Editing a minibinder against an Arc family DNA-binding protein

The target is an Arc family DNA-binding protein from Burkholderia, or possibly one domain of it. Its site is mostly helical, with nonpolar side chains among charged and polar ones.

Target sequence: MARTDPQVNIRMPASLKERLEQASSDSKRSLNSEIVERLEGSLDNVVLPLTDELRHELTSSASMLGRSLESEIIERLVRGTDAGDMHRVISQLSSALEEGNKRRKKENTAIHQNFKRAIEDFSEKIEEAAGKGVDDEILDSLRNVLSEHESMMYQLESLIDFDADYLSDM

Starting minibinder, 85 residues: DDLFFFLWFSFVAQILEPLEKIKDKLEESGDANEADIEFILEILDFLEDLADDLEKSGGGPDDVKWLRKRIKELKKEIKELKKKK

The predicted pose of the binder on its target:
């Protein structure tokens, strides 16, 4: 992790941590890099809820044909099993992708604005307390938390602005 | 959007940590001034509001429950310090 990157502490279930540790070992990269890549991928992709049975069938077929699970899924969607079903599937996927993107855009805007408001409110409370005789040690501890999260928020805003298609819809 | 939820959770949790350390110092020294106690209680009320807002925005219910428990426990401990002062 680069020295200038923001750092965050998170809690996660132990089974999830173990799965991520195994994945990072398999891919030969740090746990942090594995987590960041998966989070970035989640923001960029559509997630399909597959049953265990369907997942196993698709995985077996993909392995037999020497291609990735994703390529196998795409191939089945493109070729279909029935022409009428293909049109219906494409229409349903297009609608789901459009609605999912619209929902994510709306949610990101509201979450971003609420968090920005929270940071501003916190800063105001610290400034008011400085005039009321609150111990500087307390204020400085909280100012450090404020400064760190302001920096992380501005970095995230820069990433959103850099992805112009995503931000332009916001 | 998961990144903003993550930052929001981190913000609440990382404000609590120094307040918990300060509470421990106040218990040991017994030297708690009224302005400090009232400010800490004000911040804890603010954090309760933030946890509520996080839940309304779709934050994970287990994460919010954990935050509320920590906030409530610290708030109770600070109020006990206020009463004994």
């Amino acid at each position: 992790m680069a020295r200038t990157d923001p750092q965050v502490n998170i809690r996660m279930p132990a089974s999830l941590k173990e799965r991520l540790e195994q994945a990072s070992s398999d891919s030969k990269r740090s746990l942090n890099s594995e987590i960041v890549e998966r989070l970035e991928g989640s923001l960029d992709n559509v997630v399909l809820p597959l049953t265990d049975e369907l997942r196993h069938e698709l995985t077996s077929s993909a392995s037999m044909l020497g291609r990735s699970l994703e390529s196998e899924i795409i191939e089945r969607l493109v070729r279909g099993t029935d022409a009428g079903d293909m049109h219906r599937v494409i229409s349903q996927l297009s609608s789901a992708l459009e609605e999912g993107n619209k929902r994510r855009k709306k949610e990101n805007t509201a979450i971003h604005q609420n968090f920005k408001r929270a940071i501003e409110d916190f800063s105001e409370k610290i400034e008011e307390a400085a005039g009321k005789g609150v111990d500087d040690e307390i204020l400085d501890s909280l100012r450090n938390v404020l400064s760190e999260h302001e920096s992380m928020m501005y970095q995230l805003e820069s990433l959103i602005d850099f992805d112009a298609d995503y931000l332009s819809d916001m | 959007d998961d990144l903003f939820f993550f930052l929001w959770f981190s913000f609440v949790a990382q404000i609590l940590e120094p307040l918990e350390k300060i509470k421990d110092k106040l218990e040991e020294s017994g030297d708690a001034n009224e302005a400090d106690i009232e400010f800490i209680l004000e911040i804890l009320d603010f954090l309760e509001d933030l946890a509520d807002d996080l839940e309304k925005s779709g934050g994970g219910p287990d994460d919010v429950k954990w935050l509320r428990k920590r906030i409530k426990e610290l708030k109770k401990e600070i109020k006990e310090l206020k009463k004994k002062k």

All structures here are computed, and each outcome reflects a prediction about the interface, with no affinity measured. Every round edits the working design, the best binder so far, and is compared with it.

1. Before P18V/L54M goes on the order sheet, is it predicted to hurt binding? Result: No, it is predicted to help. In binder helix 1, Pro18 only grazes target Ser141 and Leu142, whereas Val18 rests against both. Valine offers a branched nonpolar surface and restores the backbone NH that proline lacks. Position 54, in helix 2, makes no lasting contact either way. Valine is thus the likelier cause, though it is not tested alone. Both edits enter the working design.

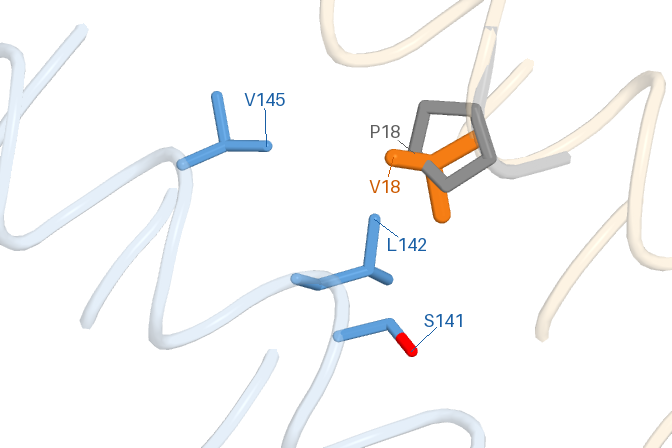
P18V beside target Ser141, Leu142 and Val145, with the old binder overlaid on the new pose, the old side chain gray, the new one orange and target residues blue. Throughout, dashed lines are the polar contacts of just the one model drawn; only those that persist from model to model count as bonds in the text.

2. Is E17D/I43F expected to increase affinity? Result: No, a large decrease is expected. Shortening Glu17 in helix 1 removes a faint touch with target Val78 and Arg79. In helix 2, Phe43 meets target Phe122 and Lys125 just as isoleucine does, but binder Leu19 loses target Leu142. The ring may crowd its neighbours, although the contacts do not explain so large a drop. Neither edit is kept.

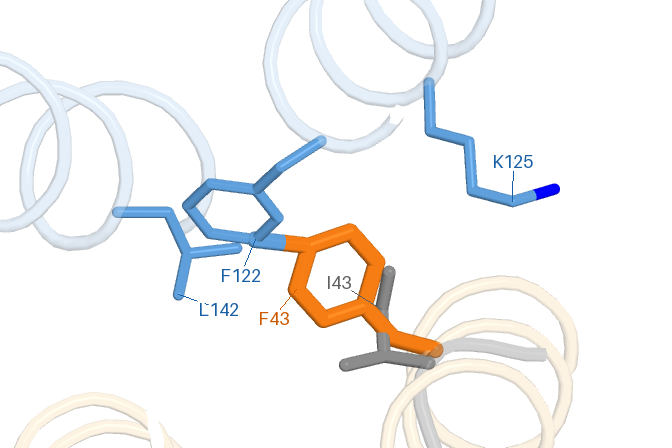
I43F with target Phe122, Lys125 and Leu142.

3. Does D1K/F39T favour or disfavour binding in the model? Result: It strongly disfavours predicted binding. Phe39, in helix 2, sits among target Ile126, Ala129, Val134, Ile138, Leu139 and Leu142. The small, polar threonine reaches only Ala129 and Val134, and the binder shifts. Residue 1, at the chain's tip, merely brushes the target before and after. Leaving the nonpolar pocket underfilled is the probable cost, and the pair is dropped.

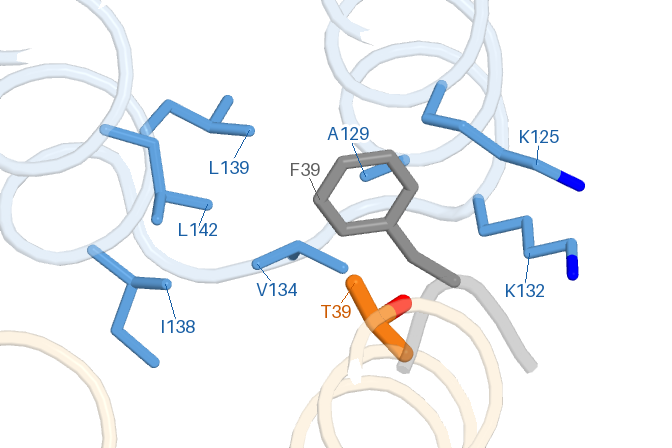
F39T with target Ala129, Val134, Ile138, Leu139 and Leu142.

4. What would you expect D1G/Q14V to do to binding strength? Result: Probably nothing, as the prediction is about level. Gly1 makes a backbone hydrogen bond to target Asn108. In helix 1, Val14 keeps glutamine's contacts with target Val145 and His149 and adds Arg11. The pose shifts, and binder Leu3 trades target Leu93 and Leu97 for Ile160. Neither original side chain seems essential, and the working design stands.

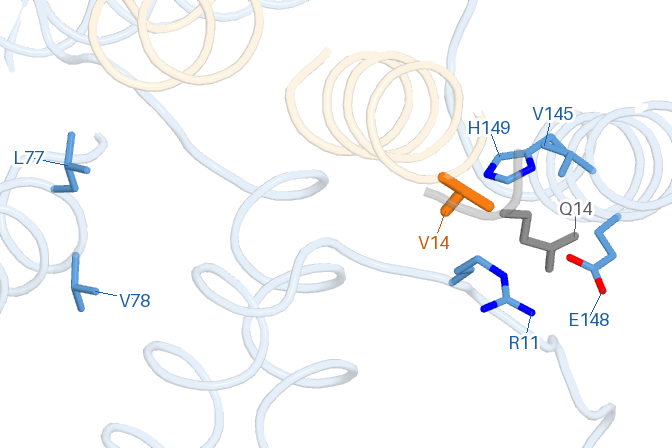
Q14V with target Arg11, Val145 and His149.

5. Is L7W/L50Y predicted to weaken or strengthen binding? Result: Predicted binding weakens sharply. Leu7, in helix 1, lies against target Ile90, Phe115 and Met152. Tryptophan gives up Ile90 and reaches Val8, Ile10 and Leu156. In helix 2, Tyr50 keeps leucine's contact with target Ala118 and hydrogen-bonds to Asp121. Meanwhile binder Phe39 loses target Ile126, so the added bulk may disturb the fit elsewhere. Both edits are discarded.

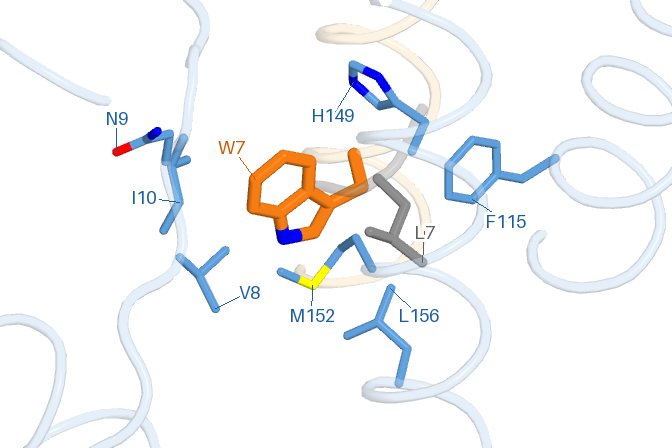
L7W with target Val8, Ile10, Phe115, Met152 and Leu156.

6. Would ordering L7I/F11Y cost any predicted binding? Result: Yes, predicted binding suffers badly. Ile7 exchanges target Ile90 for Leu156. One turn along helix 1, Phe11 nestles among target Phe115, Ala118, Ile119, Phe122, Val145 and His149, and tyrosine keeps all but Ala118. Such similar contacts leave the loss unexplained. Burying a hydroxyl in greasy surroundings could be costly, as could isoleucine's different branching. The working design is unchanged.

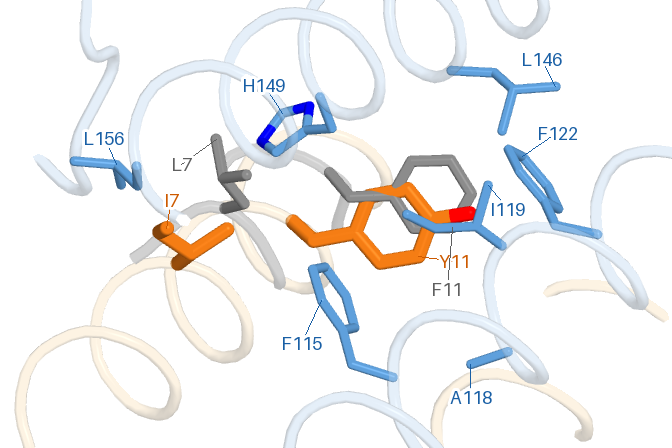
F11Y and L7I with target Phe115, Ala118, Ile119, Phe122, His149 and Leu156.

7. Should we expect higher affinity from I22L/A35N? Result: No, lower affinity is expected. Residue 22, in helix 1, touches target Ile138 as either isomer. In helix 2, Asn35 replaces alanine's nonpolar contact with target Val134 by a hydrogen bond to the backbone of Lys132. Binder Leu19 and Phe39 also lose target Leu142 and Ile126, respectively. The new bond, which competes with water, apparently fails to repay the lost packing. Neither edit stays.

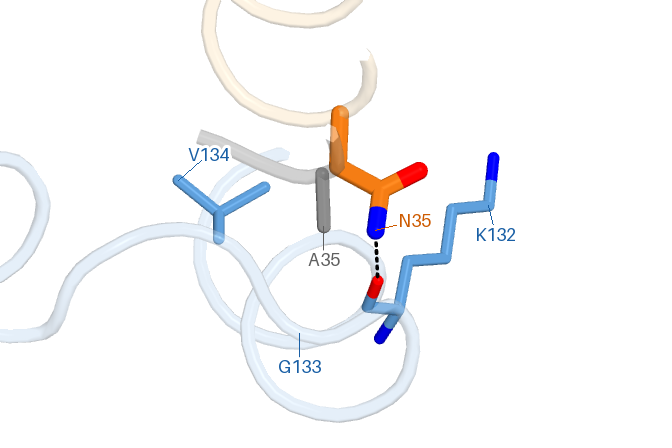
A35N beside target Lys132, Gly133 and Val134.

8. Is binding favoured or disfavoured when F9Q/F11I is modelled? Result: Predicted binding is disfavoured. Both edits remove rings from helix 1. Gln9 loses phenylalanine's contact with target Ile74. Ile11 holds on to target His149, including the backbone hydrogen bond, but no longer reaches Phe115, Ala118, Ile119, Phe122 or Val145. That vacated pocket is the likelier problem, though the edits are not separated. The pair is set aside.

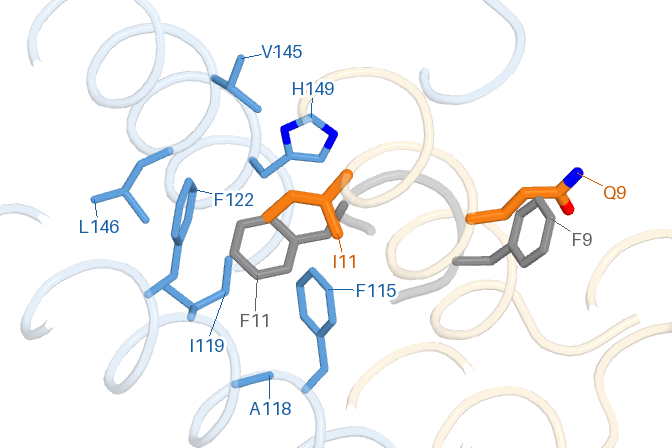
F11I and F9Q with target Phe115, Ile119, Phe122, Val145 and His149.

9. What, if anything, is K25R/F46I likely to do to binding? Result: The prediction is that it weakens binding greatly. Arg25, in helix 1, preserves lysine's salt bridge to target Glu137. In helix 2, Phe46 spreads across target Ala118, Asp121, Phe122 and Lys125, while isoleucine reaches only Lys125. With the charge pair intact, losing the broad ring looks the more plausible cause. Neither edit is adopted.

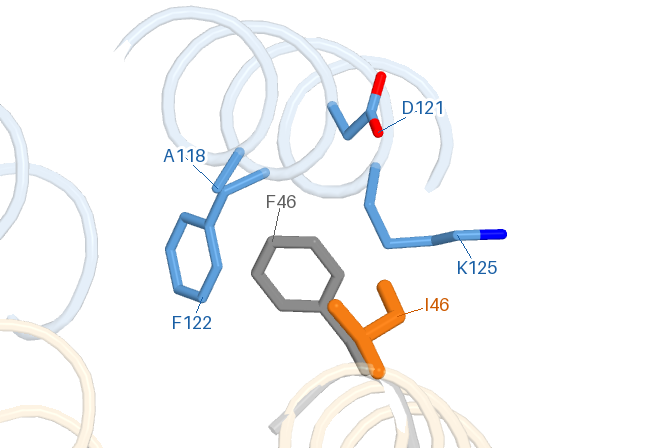
F46I with target Ala118, Asp121, Phe122 and Lys125.

10. Does L3Q/Q14A weaken or strengthen modelled binding? Result: Neither, as the prediction holds roughly steady. At the start of helix 1, Gln3 loses leucine's contacts with target Leu93, Ser94 and Leu97, keeping Leu156. Ala14 retains target Val145 but lets go of His149. These contacts seem dispensable, consistent with round 4, where Leu3 loses some of the same partners without a net penalty. The working design stays.

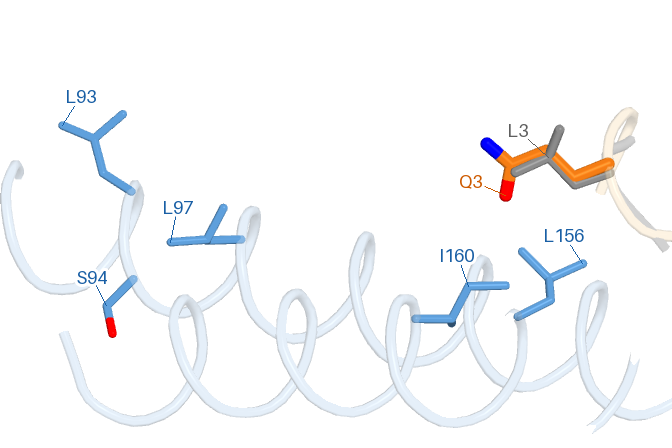
L3Q with target Leu93, Ser94, Leu97 and Leu156.

11. If D2N/F4M goes on the order sheet, is binding expected to suffer? Result: No, the predicted effect is essentially neutral. In the binder's opening loop, Asn2 hydrogen-bonds to target Asn108, where aspartate has no stable partner. In helix 1, Met4 keeps phenylalanine's contacts with target His112 and Leu156, swapping Glu157 and Ile160 for Ile111 and Phe115. A flexible nonpolar chain seems an adequate substitute here, but the pair is not carried forward.

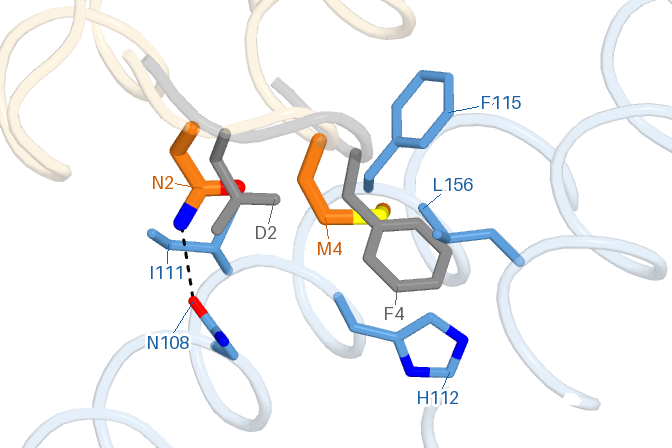
F4M and D2N with target Asn108, Ile111, His112, Phe115 and Leu156, the old binder overlaid on the new pose.

12. Is F5M/L50S expected to raise affinity? Result: Yes, an increase is expected. In helix 1, Met5 settles against target Ile111, which phenylalanine only skims in the working design. In helix 2, Ser50 largely gives up leucine's contact with target Ala118. Methionine's flexibility may improve the fit, but binder Trp8 loses Ile111, so the contacts only partly explain the gain and neither edit can claim it alone. Both join the working design.

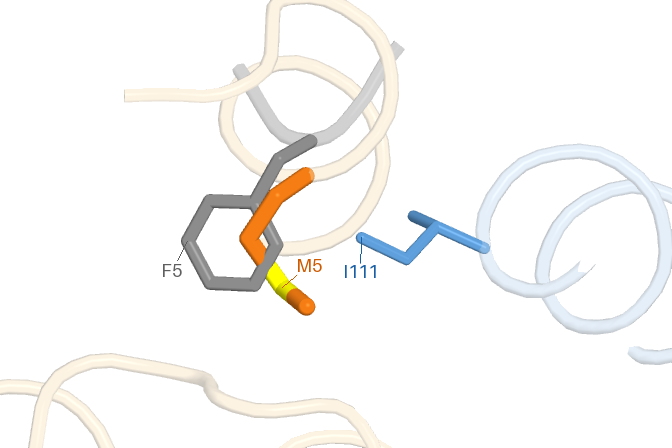
F5M beside target Ile111.

13. Does the prediction for W8I/I22D favour or disfavour binding? Result: It disfavours predicted binding. In helix 1, Trp8 covers target Asn114 and Phe115, while the smaller isoleucine reaches only Phe115. Asp22 still touches target Ile138, but puts a charge against a nonpolar side chain, near acidic Asp135 and Glu137. Either change could account for the decline, and both are dropped.

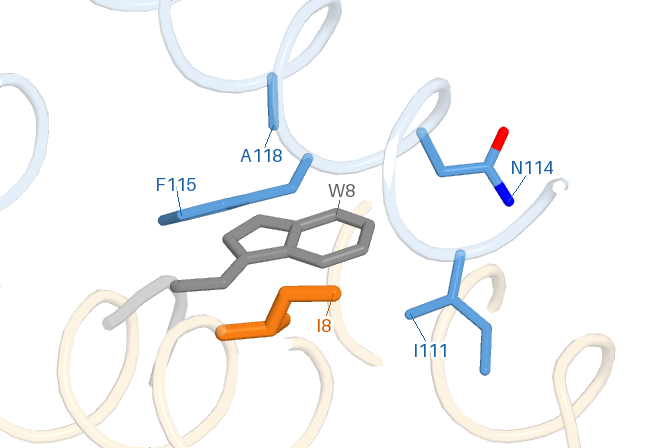
W8I with target Ile111, Asn114, Phe115 and Ala118.

14. How would you expect Q14Y/F39V to affect binding strength? Result: Much weaker binding is predicted. Tyr14 meets target Val145 and His149, as glutamine does. Val39, like threonine in round 3, retains only target Ala129 and Val134, and binder Val18 and Leu19 both lose target Leu142. Since valine is nonpolar, the two rounds together suggest that this pocket needs size as well as greasiness. Neither edit is retained.

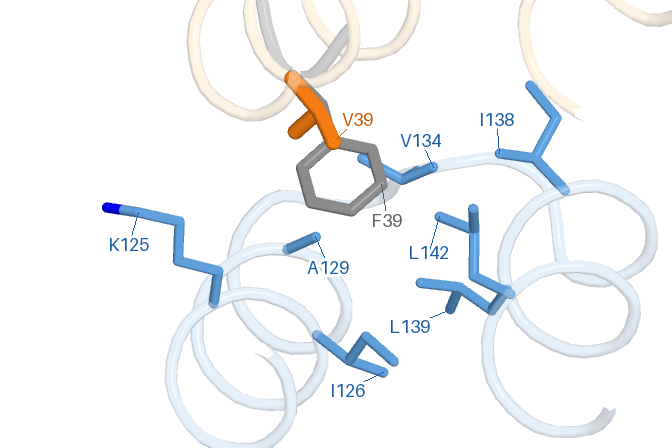
F39V with target Ile126, Ala129, Val134, Ile138, Leu139 and Leu142.

15. Is modelled binding weakened or strengthened by D36E/S50H? Result: Neither, as the prediction stays about the same. In helix 2, Glu36 keeps aspartate's contact with target Ile138 and its hydrogen bond to the Asp135 backbone, and adds Val134. It also remains near the like charge of Asp135. His50 regains contact with target Ala118, but binder Phe39 loses Ile138. Gains and losses may cancel, and the working design stands.

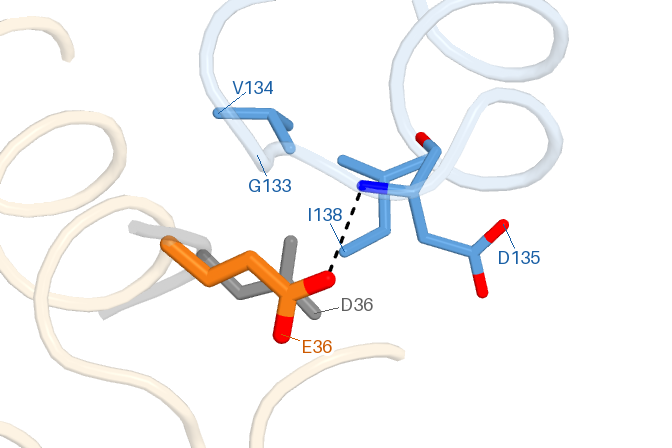
D36E with target Gly133, Val134, Asp135 and Ile138.

The best design overall comes from round 12 and carries F5M/P18V/L50S/L54M. Its interface is confidently modelled, and it is predicted to bind far better than the start.

Final sequence: DDLFMFLWFSFVAQILEVLEKIKDKLEESGDANEADIEFILEILDFLEDSADDMEKSGGGPDDVKWLRKRIKELKKEIKELKKKK

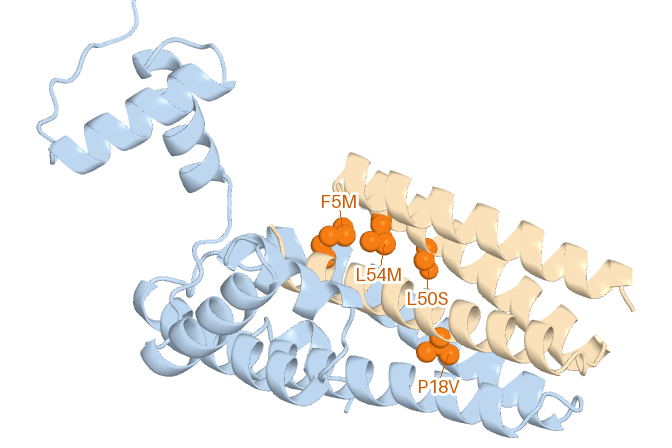
The final complex, with the target pale blue, the binder pale orange and side chains that differ from the start as orange spheres.

What does this target want? Because edits come in pairs, every assignment is an inference, but the predictions favour phenylalanine at three binder positions. Phe11 fills the pocket between target Phe115, Phe122 and His149, Phe39 the one between Ile126, Ile138 and Leu142, and Phe46 covers Ala118 to Lys125. Around them, the favoured design has Leu7 and Trp8 on target Phe115, Ile43 on Phe122, Ile22 on Ile138, and small Ala35 on Val134. Binder Lys25 and Glu42 form salt bridges with target Glu137 and Lys125.

The predictions also favour modest nonpolar side chains at binder positions 18 and 5, with valine facing target Leu142 and methionine facing Ile111. Positions 1 to 4, 14 and 50 appear more forgiving. The models argue against shrinking the three phenylalanines, enlarging positions 7 or 43, and bringing polar groups into nonpolar contacts at 11, 22 or 35, even for an extra hydrogen bond.